# Side-chain substitutions in a nanobody directed at an acidic helical face of an HPt domain

The target is an HPt domain-containing protein from Gammaproteobacteria; HPt domains typically relay phosphoryl groups in bacterial signalling. The site lies on its helices and poses a mixed chemical problem. Ala44, Met45, Ala48 and Val89 offer a modest apolar surface, but acidic residues surround it: Asp51, Glu78, Asp79, Glu82 and Glu93. Arg96 adds an isolated positive charge. A binder must therefore bury apolar side chains while answering a largely negative rim.

Target sequence: MTNHVDRFQQALTVLAGHGHIKQRLIKAYEDHLDDIDEDELPIAMKQAYADLRQSMHQVTPLNGETPVCASVRKMSPEDACECASHVVVIFGELSRLRDDLAAGLPRSDDDPARVPPFLIKSV

The binder is a nanobody, numbered sequentially along the chain shown.

Starting binder sequence: QVQLVESGGALVQPGGSLRLSCAASGFTSRIFSDRWYRQAPGKEREWVAGMRLSGGATSYEDSVKGRFTISRDDARNTVYLQMNSLKPEDTAVYYCNVFSVRLYWGQGTQVTVSS

Structure prediction before any mutation:
Amino acid sequence: MTNHVDRFQQALTVLAGHGHIKQRLIKAYEDHLDDIDEDELPIAMKQAYADLRQSMHQVTPLNGETPVCASVRKMSPEDACECASHVVVIFGELSRLRDDLAAGLPRSDDDPARVPPFLIKSV
Amino acid sequence: QVQLVESGGALVQPGGSLRLSCAASGFTSRIFSDRWYRQAPGKEREWVAGMRLSGGATSYEDSVKGRFTISRDDARNTVYLQMNSLKPEDTAVYYCNVFSVRLYWGQGTQVTVSS
């Protein structure tokens, strides 16, 4: 069974490293996130990942570069930071969901950020 | 504390229009995008529309493209879903979702399209 929380954690380790934000984003995404099947993500995270994937593949590569490299090269700094923030948010939500399922306990209904259990796709 | 309040759900006839609103308050962190989801009876919640705050780019699920329009009033911190040419299959509870440091959800507003 694939554990996507670990993939996002690995990507975050790269993003927390040194170097230029665009270089870190390219490496984090290509090494850890590019091959995720979005249908394996909970439905609340699926669109967040789809948005990230679209941003990372929107530019046609030149001279043997990857689509991710081409796309990040064309990003504004603000767009690159937004892509990195998607990784943070998806990791946080997947980590909380995995902890809740492992414990067998529903989260409190007074947490407006909580994804209700009926939003979680059965596997 | 973050609060999302949806409104505008109603009973309408096929071919009619509705405008849904989602008023947001209590955000102290950057908001990256606003989204609408819906859940029909007996079905899983599905994504309908989204808008990135940076650049204002919008996207739509295929079955609503050309009929629904997402928009935002920054002064009121409110996101809208304009729904035109409504069909019975659009009947669902519609949920506002805000992508920030976490995903935040509203409680939903019921849209019913029926003769």

None of the binders described here has been made or assayed; structures and binding effects alike are computed.

In the starting model, the binder's Phe32 (CDR1) lies against the target's Glu82 and Ser85, and Arg35 (CDR1) forms a salt bridge with Asp51. Arg52 (CDR2) pairs with Glu82. In CDR3, Phe99 contacts Ala48, His86 and Val89, Arg102 pairs with Glu93, and Leu103 covers Ala44 and Met45. Each mutant below is compared with the reference, meaning the best design so far, which at the outset is this starting binder.

## 1. F99Y and Y104V

This mutant carries two CDR3 changes, F99Y and Y104V. Within the binder, they are predicted to decrease affinity for the target greatly, and the reference stands. Phe99 of the reference rests on the target's Ala48, His86 and Val89, whereas Tyr104 makes no steady contact. The mutant's complex is not modelled reliably, so its contacts cannot be read. Tyrosine's added hydroxyl may suit this largely apolar contact poorly, but the Y104V change could equally be responsible.

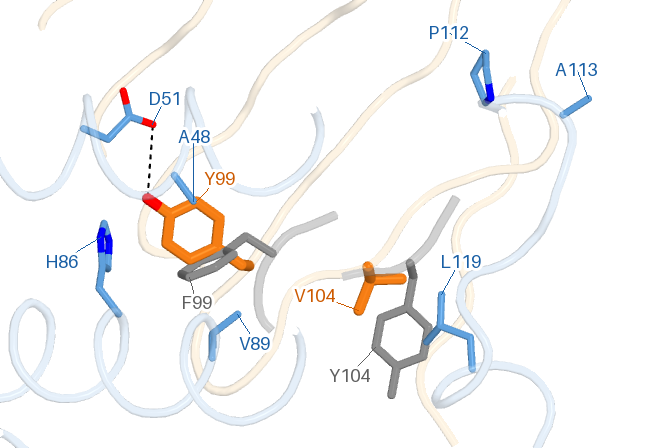
Close-up of F99Y and Y104V, with the old side chains gray, the new ones orange and the target's residues, including Ala48, His86 and Val89, blue. Throughout, dashed lines are the polar contacts of just the one model drawn; the description keeps to bonds found in a majority of the models.

## 2. R35K and S100E

Here R35K in CDR1 accompanies S100E in CDR3. Relative to the reference, the pair is predicted to make the binder a far poorer binder of the target, so neither change is kept. Arg35 contacts the target's Ala48 and pairs with Asp51; Ser100 only grazes Val89. No dependable placement emerges for the mutant. Lysine preserves the positive charge, while glutamate adds a negative one facing an acidic surface, a plausible but unproven source of the loss.

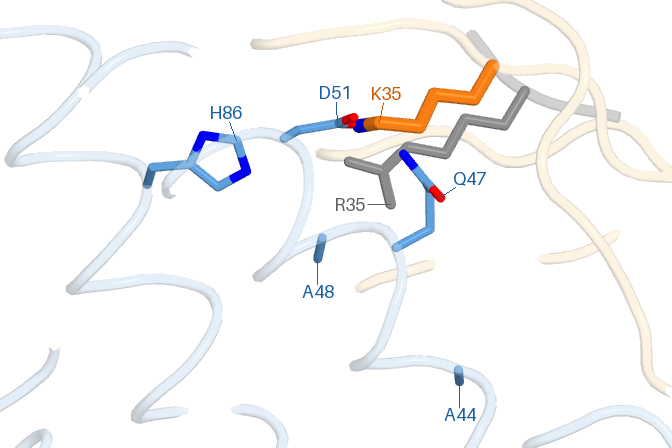
Close-up of R35K beside the target's Ala48 and Asp51.

## 3. R30N and R35W

Both changes, R30N and R35W, fall in CDR1. Together they are predicted to be neutral for binding, and the reference is retained. Arg30 makes only light contact with the target's Glu78 and Glu82, and Asn30 makes none that is steady. At position 35, the salt bridge to Asp51 disappears, but Trp35 hydrogen-bonds to that same residue and covers Gln47 and Ala48. The broad aromatic surface may compensate for the lost charge pair, although the whole pose also shifts.

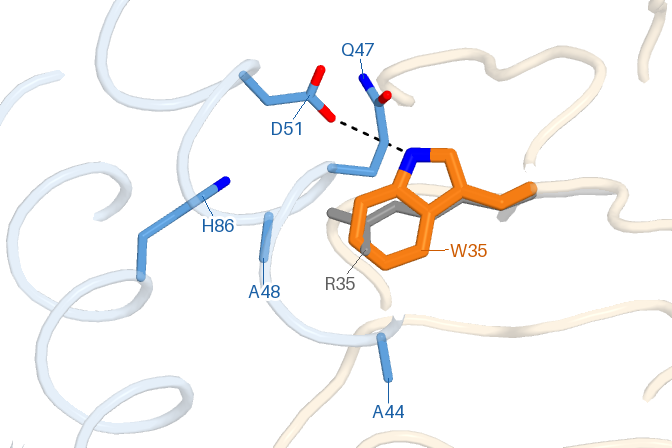
Close-up of R35W beside the target's Gln47, Ala48 and Asp51.

## 4. F99M and V101I

This mutant combines F99M and V101I in CDR3. Swapped into the reference, the two changes are predicted to boost binding to the target strongly, and both are carried forward. Met99 keeps the contacts of Phe99 with the target's His86 and Val89 but gives up Ala48. Ile101 touches Val89 as lightly as Val101 does, while the unchanged Leu103 now reaches Val89 as well. Both new side chains remain apolar, in keeping with this surface, but the contacts alone do not account for so large a gain.

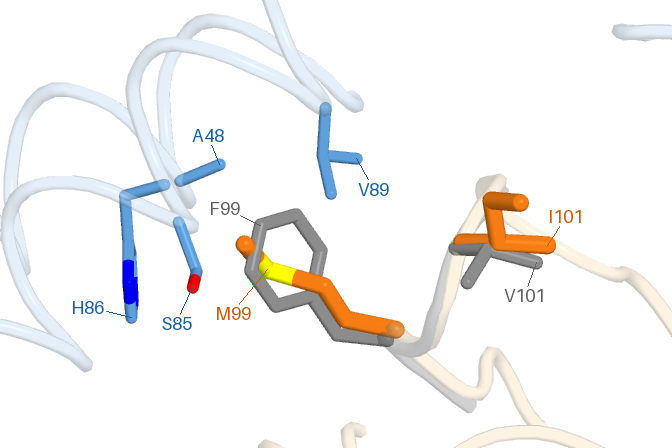
Close-up of F99M and V101I beside the target's Ala48, His86 and Val89.

## 5. R35T and Y104I

R35T in CDR1 is joined by Y104I in CDR3. Within the binder, these changes are predicted to decrease affinity for the target greatly, and the reference is unchanged. Its Arg35 lies along the target's Gln47 and Ala48 and pairs with Asp51; Thr35 holds none of these contacts. Position 104 has no steady target contact before or after. Threonine is short and uncharged, so it cannot replace the salt bridge, a likely contributor to the loss. The pose shifts too, and Y104I is not tested separately.

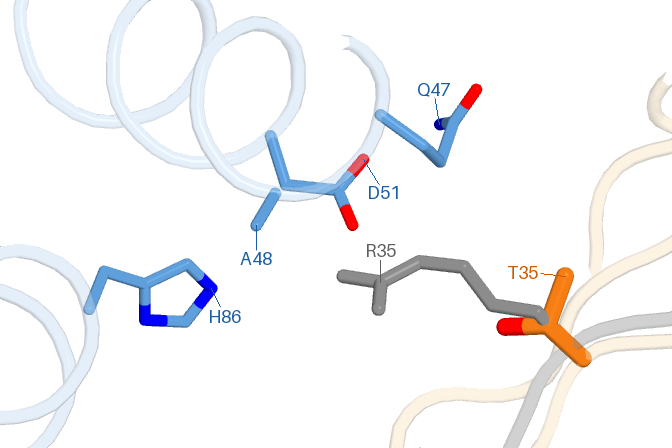
Close-up of R35T beside the target's Gln47, Ala48 and Asp51.

## 6. F32A and L103G

The changes are F32A in CDR1 and L103G in CDR3. Relative to the reference, this mutant is predicted to be a far poorer binder of the target and is set aside. Phe32 contacts the target's Glu82 and Ser85, while Leu103 covers Ala44, Val89 and Glu93 and also hydrogen-bonds to Glu93 through its backbone. The mutant yields no trustworthy complex. Both replacements strip away apolar bulk, which probably leaves the interface underfilled, though the share owed to each is unknown.

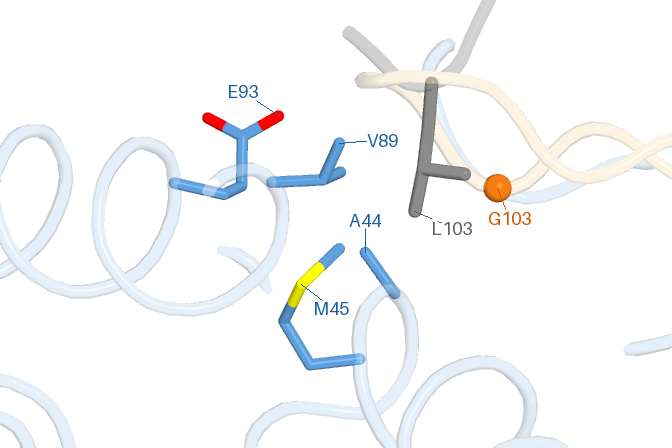
Close-up of L103G beside the target's Ala44, Met45, Val89 and Glu93.

## 7. I101F and Y104R

Two CDR3 positions change here, I101F and Y104R. The combination is predicted to be highly unfavorable for binding, and Ile101 and Tyr104 stay in the reference. Ile101 makes slight contact with the target's Val89, and Tyr104 has no steady partner. The model does not settle on a position for the mutant. Phenylalanine is bulkier than isoleucine and may not fit, but the arginine at 104 is an equally open explanation.

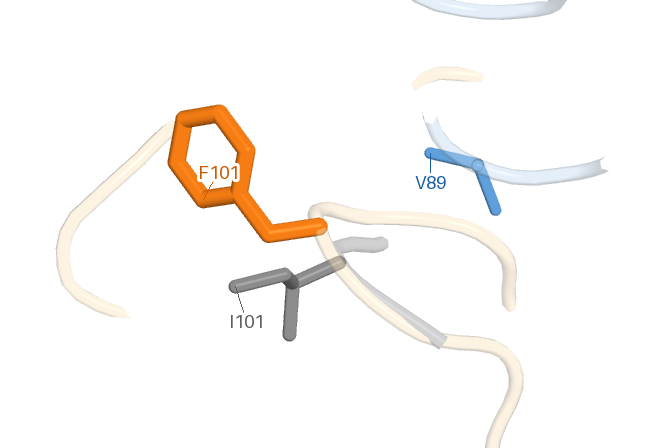
Close-up of I101F beside the target's Val89.

## 8. F32L and S54L

This mutant pairs F32L in CDR1 with S54L in CDR2. Swapped into the reference, the changes are predicted to boost binding to the target, and both are carried forward. Leu32 keeps contact with the target's Ser85 but loses Glu82. Ser54 hydrogen-bonds to Glu82; Leu54 instead lies against Glu78, Asp79 and Glu82, and the neighboring Arg52 gains a salt bridge with Asp79. Leucine may be using the hydrocarbon portions of those acidic side chains. The improvement belongs to the pair, not demonstrably to either change.

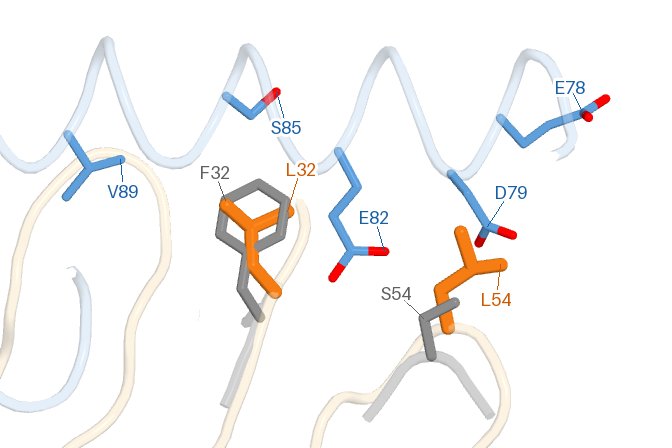
Close-up of F32L and S54L beside the target's Glu78, Asp79, Glu82 and Ser85.

## 9. I101V and R102F

I101V and R102F are adjacent changes in CDR3. Within the binder, they are predicted to decrease affinity for the target, and the reference holds. Its Arg102 pairs with the target's Glu93 while lying against the like-charged Arg96. Phe102 moves to Arg114, and Val101 keeps only a light touch on Val89. The shifted pose adds contacts from the binder's Gln1, Arg45 and Tyr95 to Pro112, Phe118 and Pro117. These apparently do not repay the lost charge pairing, which phenylalanine cannot supply.

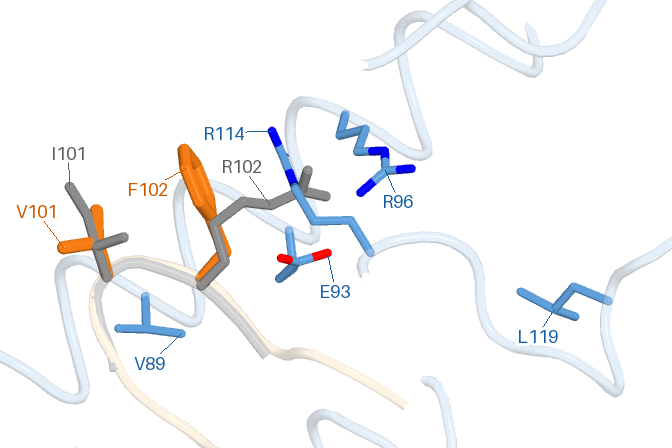
Close-up of I101V and R102F beside the target's Val89, Glu93, Arg96 and Arg114.

## 10. R102F and L103N

R102F appears again, now with L103N beside it in CDR3. Relative to the reference, this mutant is predicted to be a far poorer binder of the target, and neither change is adopted. Phe102 finds no steady contact, so the salt bridge with Glu93 is lost. Leu103 covers the target's Ala44, Met45, Val89 and Glu93, with a backbone hydrogen bond to Glu93; Asn103 retains only Met45. Arg52 also loses Asp79. Polar asparagine is probably a poor match for the apolar patch, though both changes may contribute.

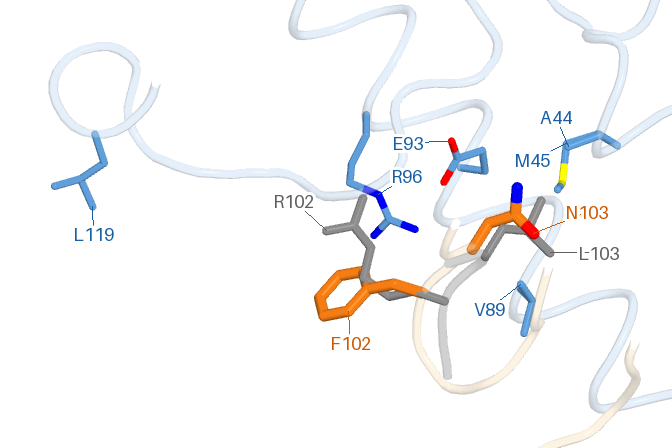
Close-up of R102F and L103N beside the target's Ala44, Met45, Val89 and Glu93.

## 11. R30L and R102F

This mutant joins R30L in CDR1 to R102F in CDR3. The pair is predicted to be unfavorable for binding, leaving the reference as it is. Position 30 has no steady target contact in either model. Phe102 again exchanges Glu93 and Arg96 for Arg114 as the pose shifts, and the salt bridge between Arg52 and Asp79 disappears. New contacts from the binder's Arg45, Tyr95 and Tyr104 reach Phe118, Pro117 and Ala113. The loss of positive charge opposite the target's acids is a reasonable explanation.

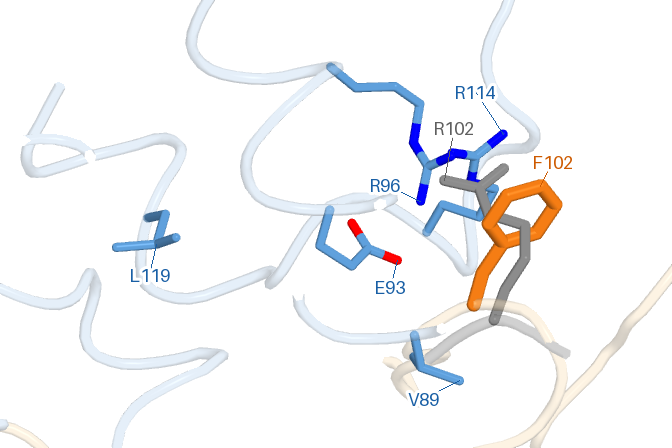
Close-up of R102F beside the target's Val89, Glu93, Arg96 and Arg114.

## 12. L53S and L103I

The changes are L53S in CDR2 and L103I in CDR3. Swapped into the reference, they are predicted to boost binding to the target, and both are carried forward. Position 53 makes no steady target contact before or after. Ile103 gives up Met45 but keeps Ala44, Val89 and Glu93, including the backbone hydrogen bond to Glu93. Leu32 gains His86, while Arg52 loses its salt bridge with Glu82. Isoleucine preserves the apolar character needed here, but the contacts do not clearly explain the gain.

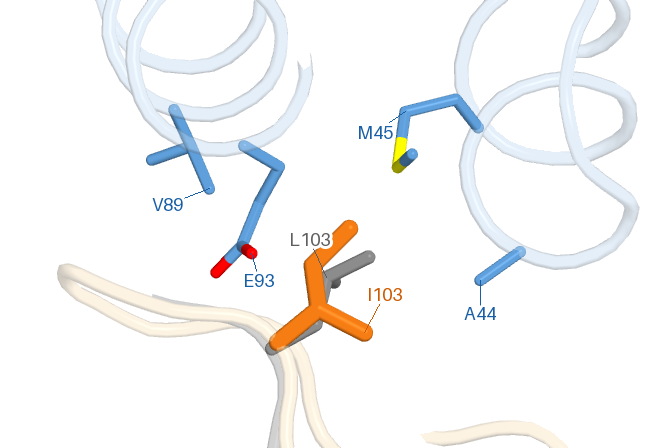
Close-up of L103I beside the target's Ala44, Met45, Val89 and Glu93.

## 13. L32S and I103R

L32S in CDR1 is combined with I103R in CDR3. Within the binder, the changes are predicted to decrease affinity for the target greatly, and the reference remains. Leu32 rests on the target's Ser85 and His86, and Ile103 on Ala44, Val89 and Glu93. The mutant has no reliable modelled pose. Both positions exchange an apolar side chain for a polar or charged one, which likely weakens the apolar contact, but the two effects cannot be separated.

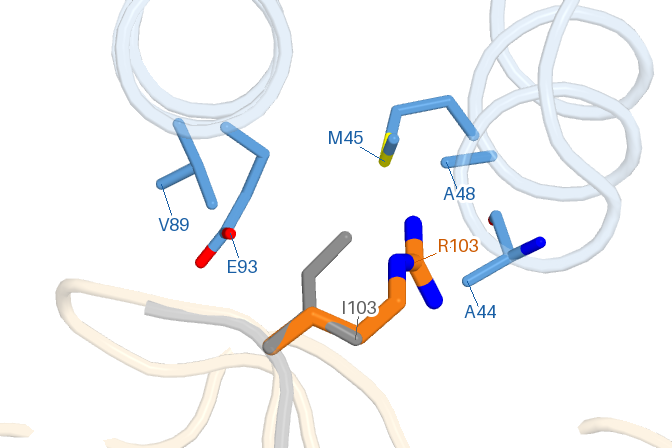
Close-up of I103R, with the mutant laid onto the earlier design's pose, beside the target's Ala44, Val89 and Glu93.

## 14. L32I and L54E

This mutant has L32I in CDR1 and L54E in CDR2. Relative to the reference, it is predicted to be a poorer binder of the target, and neither change is retained. Ile32 leaves Ser85 and His86 for Glu82. Leu54 lies against Glu78, Asp79 and Glu82, whereas Glu54 sits near Asp79 and Glu82 with the same negative charge. That repulsion is a likely cost, although the altered contacts at position 32 may also matter.

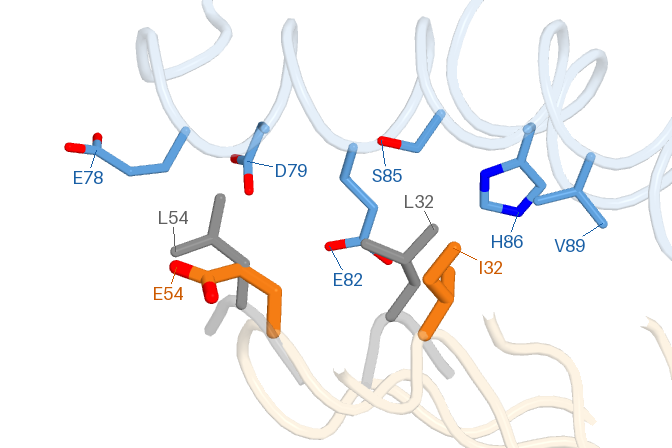
Close-up of L32I and L54E beside the target's Asp79, Glu82, Ser85 and His86.

## 15. L32Y and R52L

L32Y in CDR1 accompanies R52L in CDR2. The pair is predicted to be neutral for binding, so the reference is kept. Tyr32 retains Ser85 and His86, adds Glu82 and Val89, and hydrogen-bonds to Ser85. Arg52 has only light contact with the target's Ser55 and Asp79, and Leu52 makes similarly light contact with Asp51, Ser55 and His86. Any benefit from the larger aromatic ring may be offset by the loss of a positive charge.

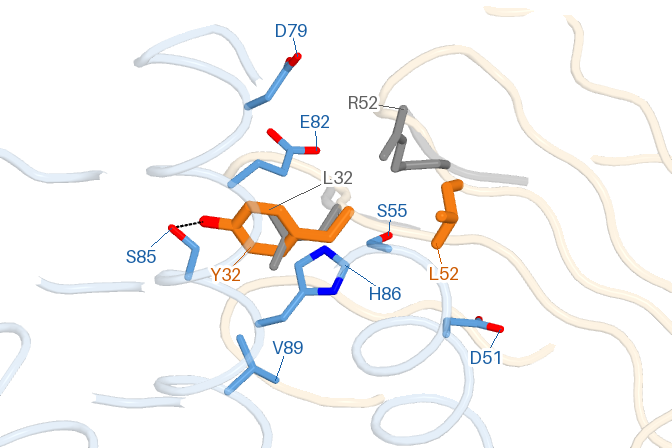
Close-up of L32Y and R52L beside the target's Ser55, Asp79, Ser85 and His86.

## 16. L54F and I101P

The changes here are L54F in CDR2 and I101P in CDR3. Swapped into the reference, they are predicted to impair binding to the target severely, and both are dropped. Phe54 keeps Asp79 and Glu82 but loses Glu78. Pro101 still touches Val89 lightly, but the pose shifts and Leu32 loses His86. Proline restricts the backbone and may disturb the CDR3 loop, yet the contribution of L54F remains unresolved.

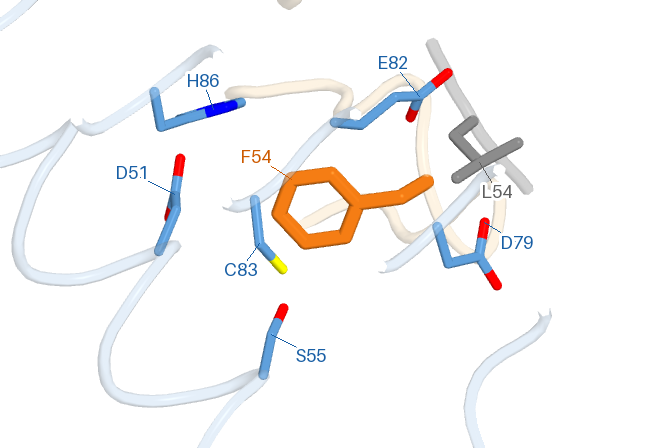
Close-up of L54F, with the old binder laid onto the new pose, beside the target's Asp79, Glu82 and His86.

## 17. R30F and R102N

R30F in CDR1 is paired with R102N in CDR3. Within the binder, these changes are predicted to decrease affinity for the target, and the reference is not replaced. In this reference, Arg30 forms a salt bridge with the target's Glu82; Phe30 only brushes Ser85. Arg102 pairs with Glu93, whereas Asn102 hydrogen-bonds to Arg96 instead. Two charge pairs with acidic residues are therefore lost, which plausibly outweighs the new hydrogen bond.

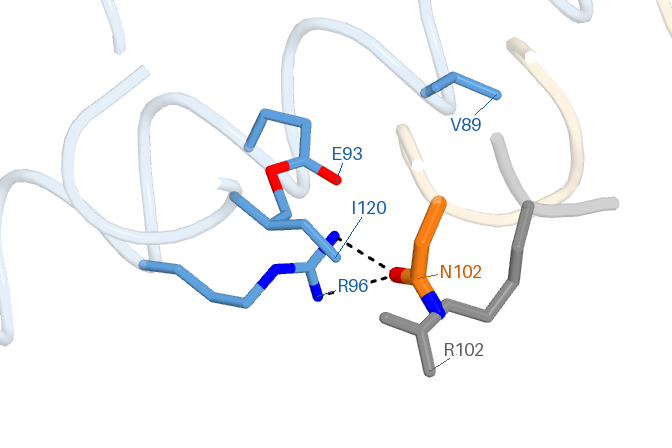
Close-up of R102N beside the target's Val89, Glu93 and Arg96.

## The best design and what the site favors

The best design is the reference that emerges from L53S and L103I. It differs from the starting binder by F32L, L53S, S54L, F99M, V101I and L103I, and its predicted binding is far better.

Final binder sequence: QVQLVESGGALVQPGGSLRLSCAASGFTSRILSDRWYRQAPGKEREWVAGMRSLGGATSYEDSVKGRFTISRDDARNTVYLQMNSLKPEDTAVYYCNVMSIRIYWGQGTQVTVSS

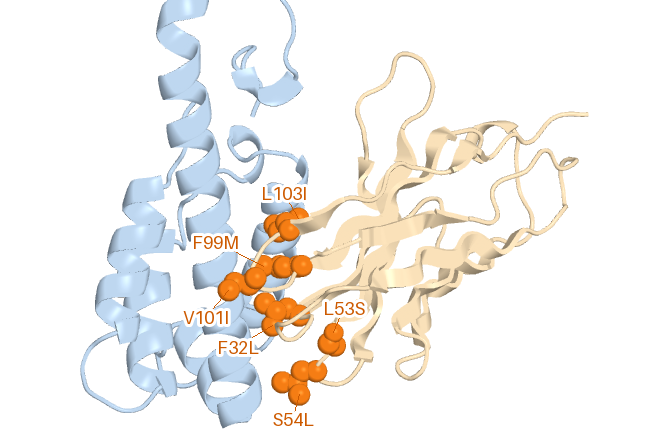
The whole final complex, with the target pale blue, the binder pale orange and the side chains that differ from the start shown as orange spheres.

The predictions favor an apolar center within a positively charged frame. At position 103, leucine and isoleucine serve well against the target's Ala44 and Val89, while glycine, asparagine and arginine appear only in much weaker mutants. Position 99 favors methionine over phenylalanine, and tyrosine fares badly, though each was tried alongside another change. Position 32 accepts leucine and apparently tyrosine; alanine, serine and isoleucine occur in losing pairs.

At position 54, leucine suits the flank formed by Glu78, Asp79 and Glu82, whereas glutamate probably invites repulsion. Arginine is the best-supported choice at position 102, opposite Glu93, since every mutant with phenylalanine or asparagine there is weaker. Position 35 favors a large side chain that reaches Asp51 and covers Ala48: arginine does both, and tryptophan appears tolerated, while threonine loses both contacts.

The predictions advise against adding negative charge near the acidic rim, or polar groups over the Ala44 and Val89 patch. They also counsel caution at positions 101 and 104, where proline or phenylalanine at the former and every replacement tried at the latter coincide with large losses. Because all the changes were made in pairs, these preferences remain inferences, best checked one substitution at a time.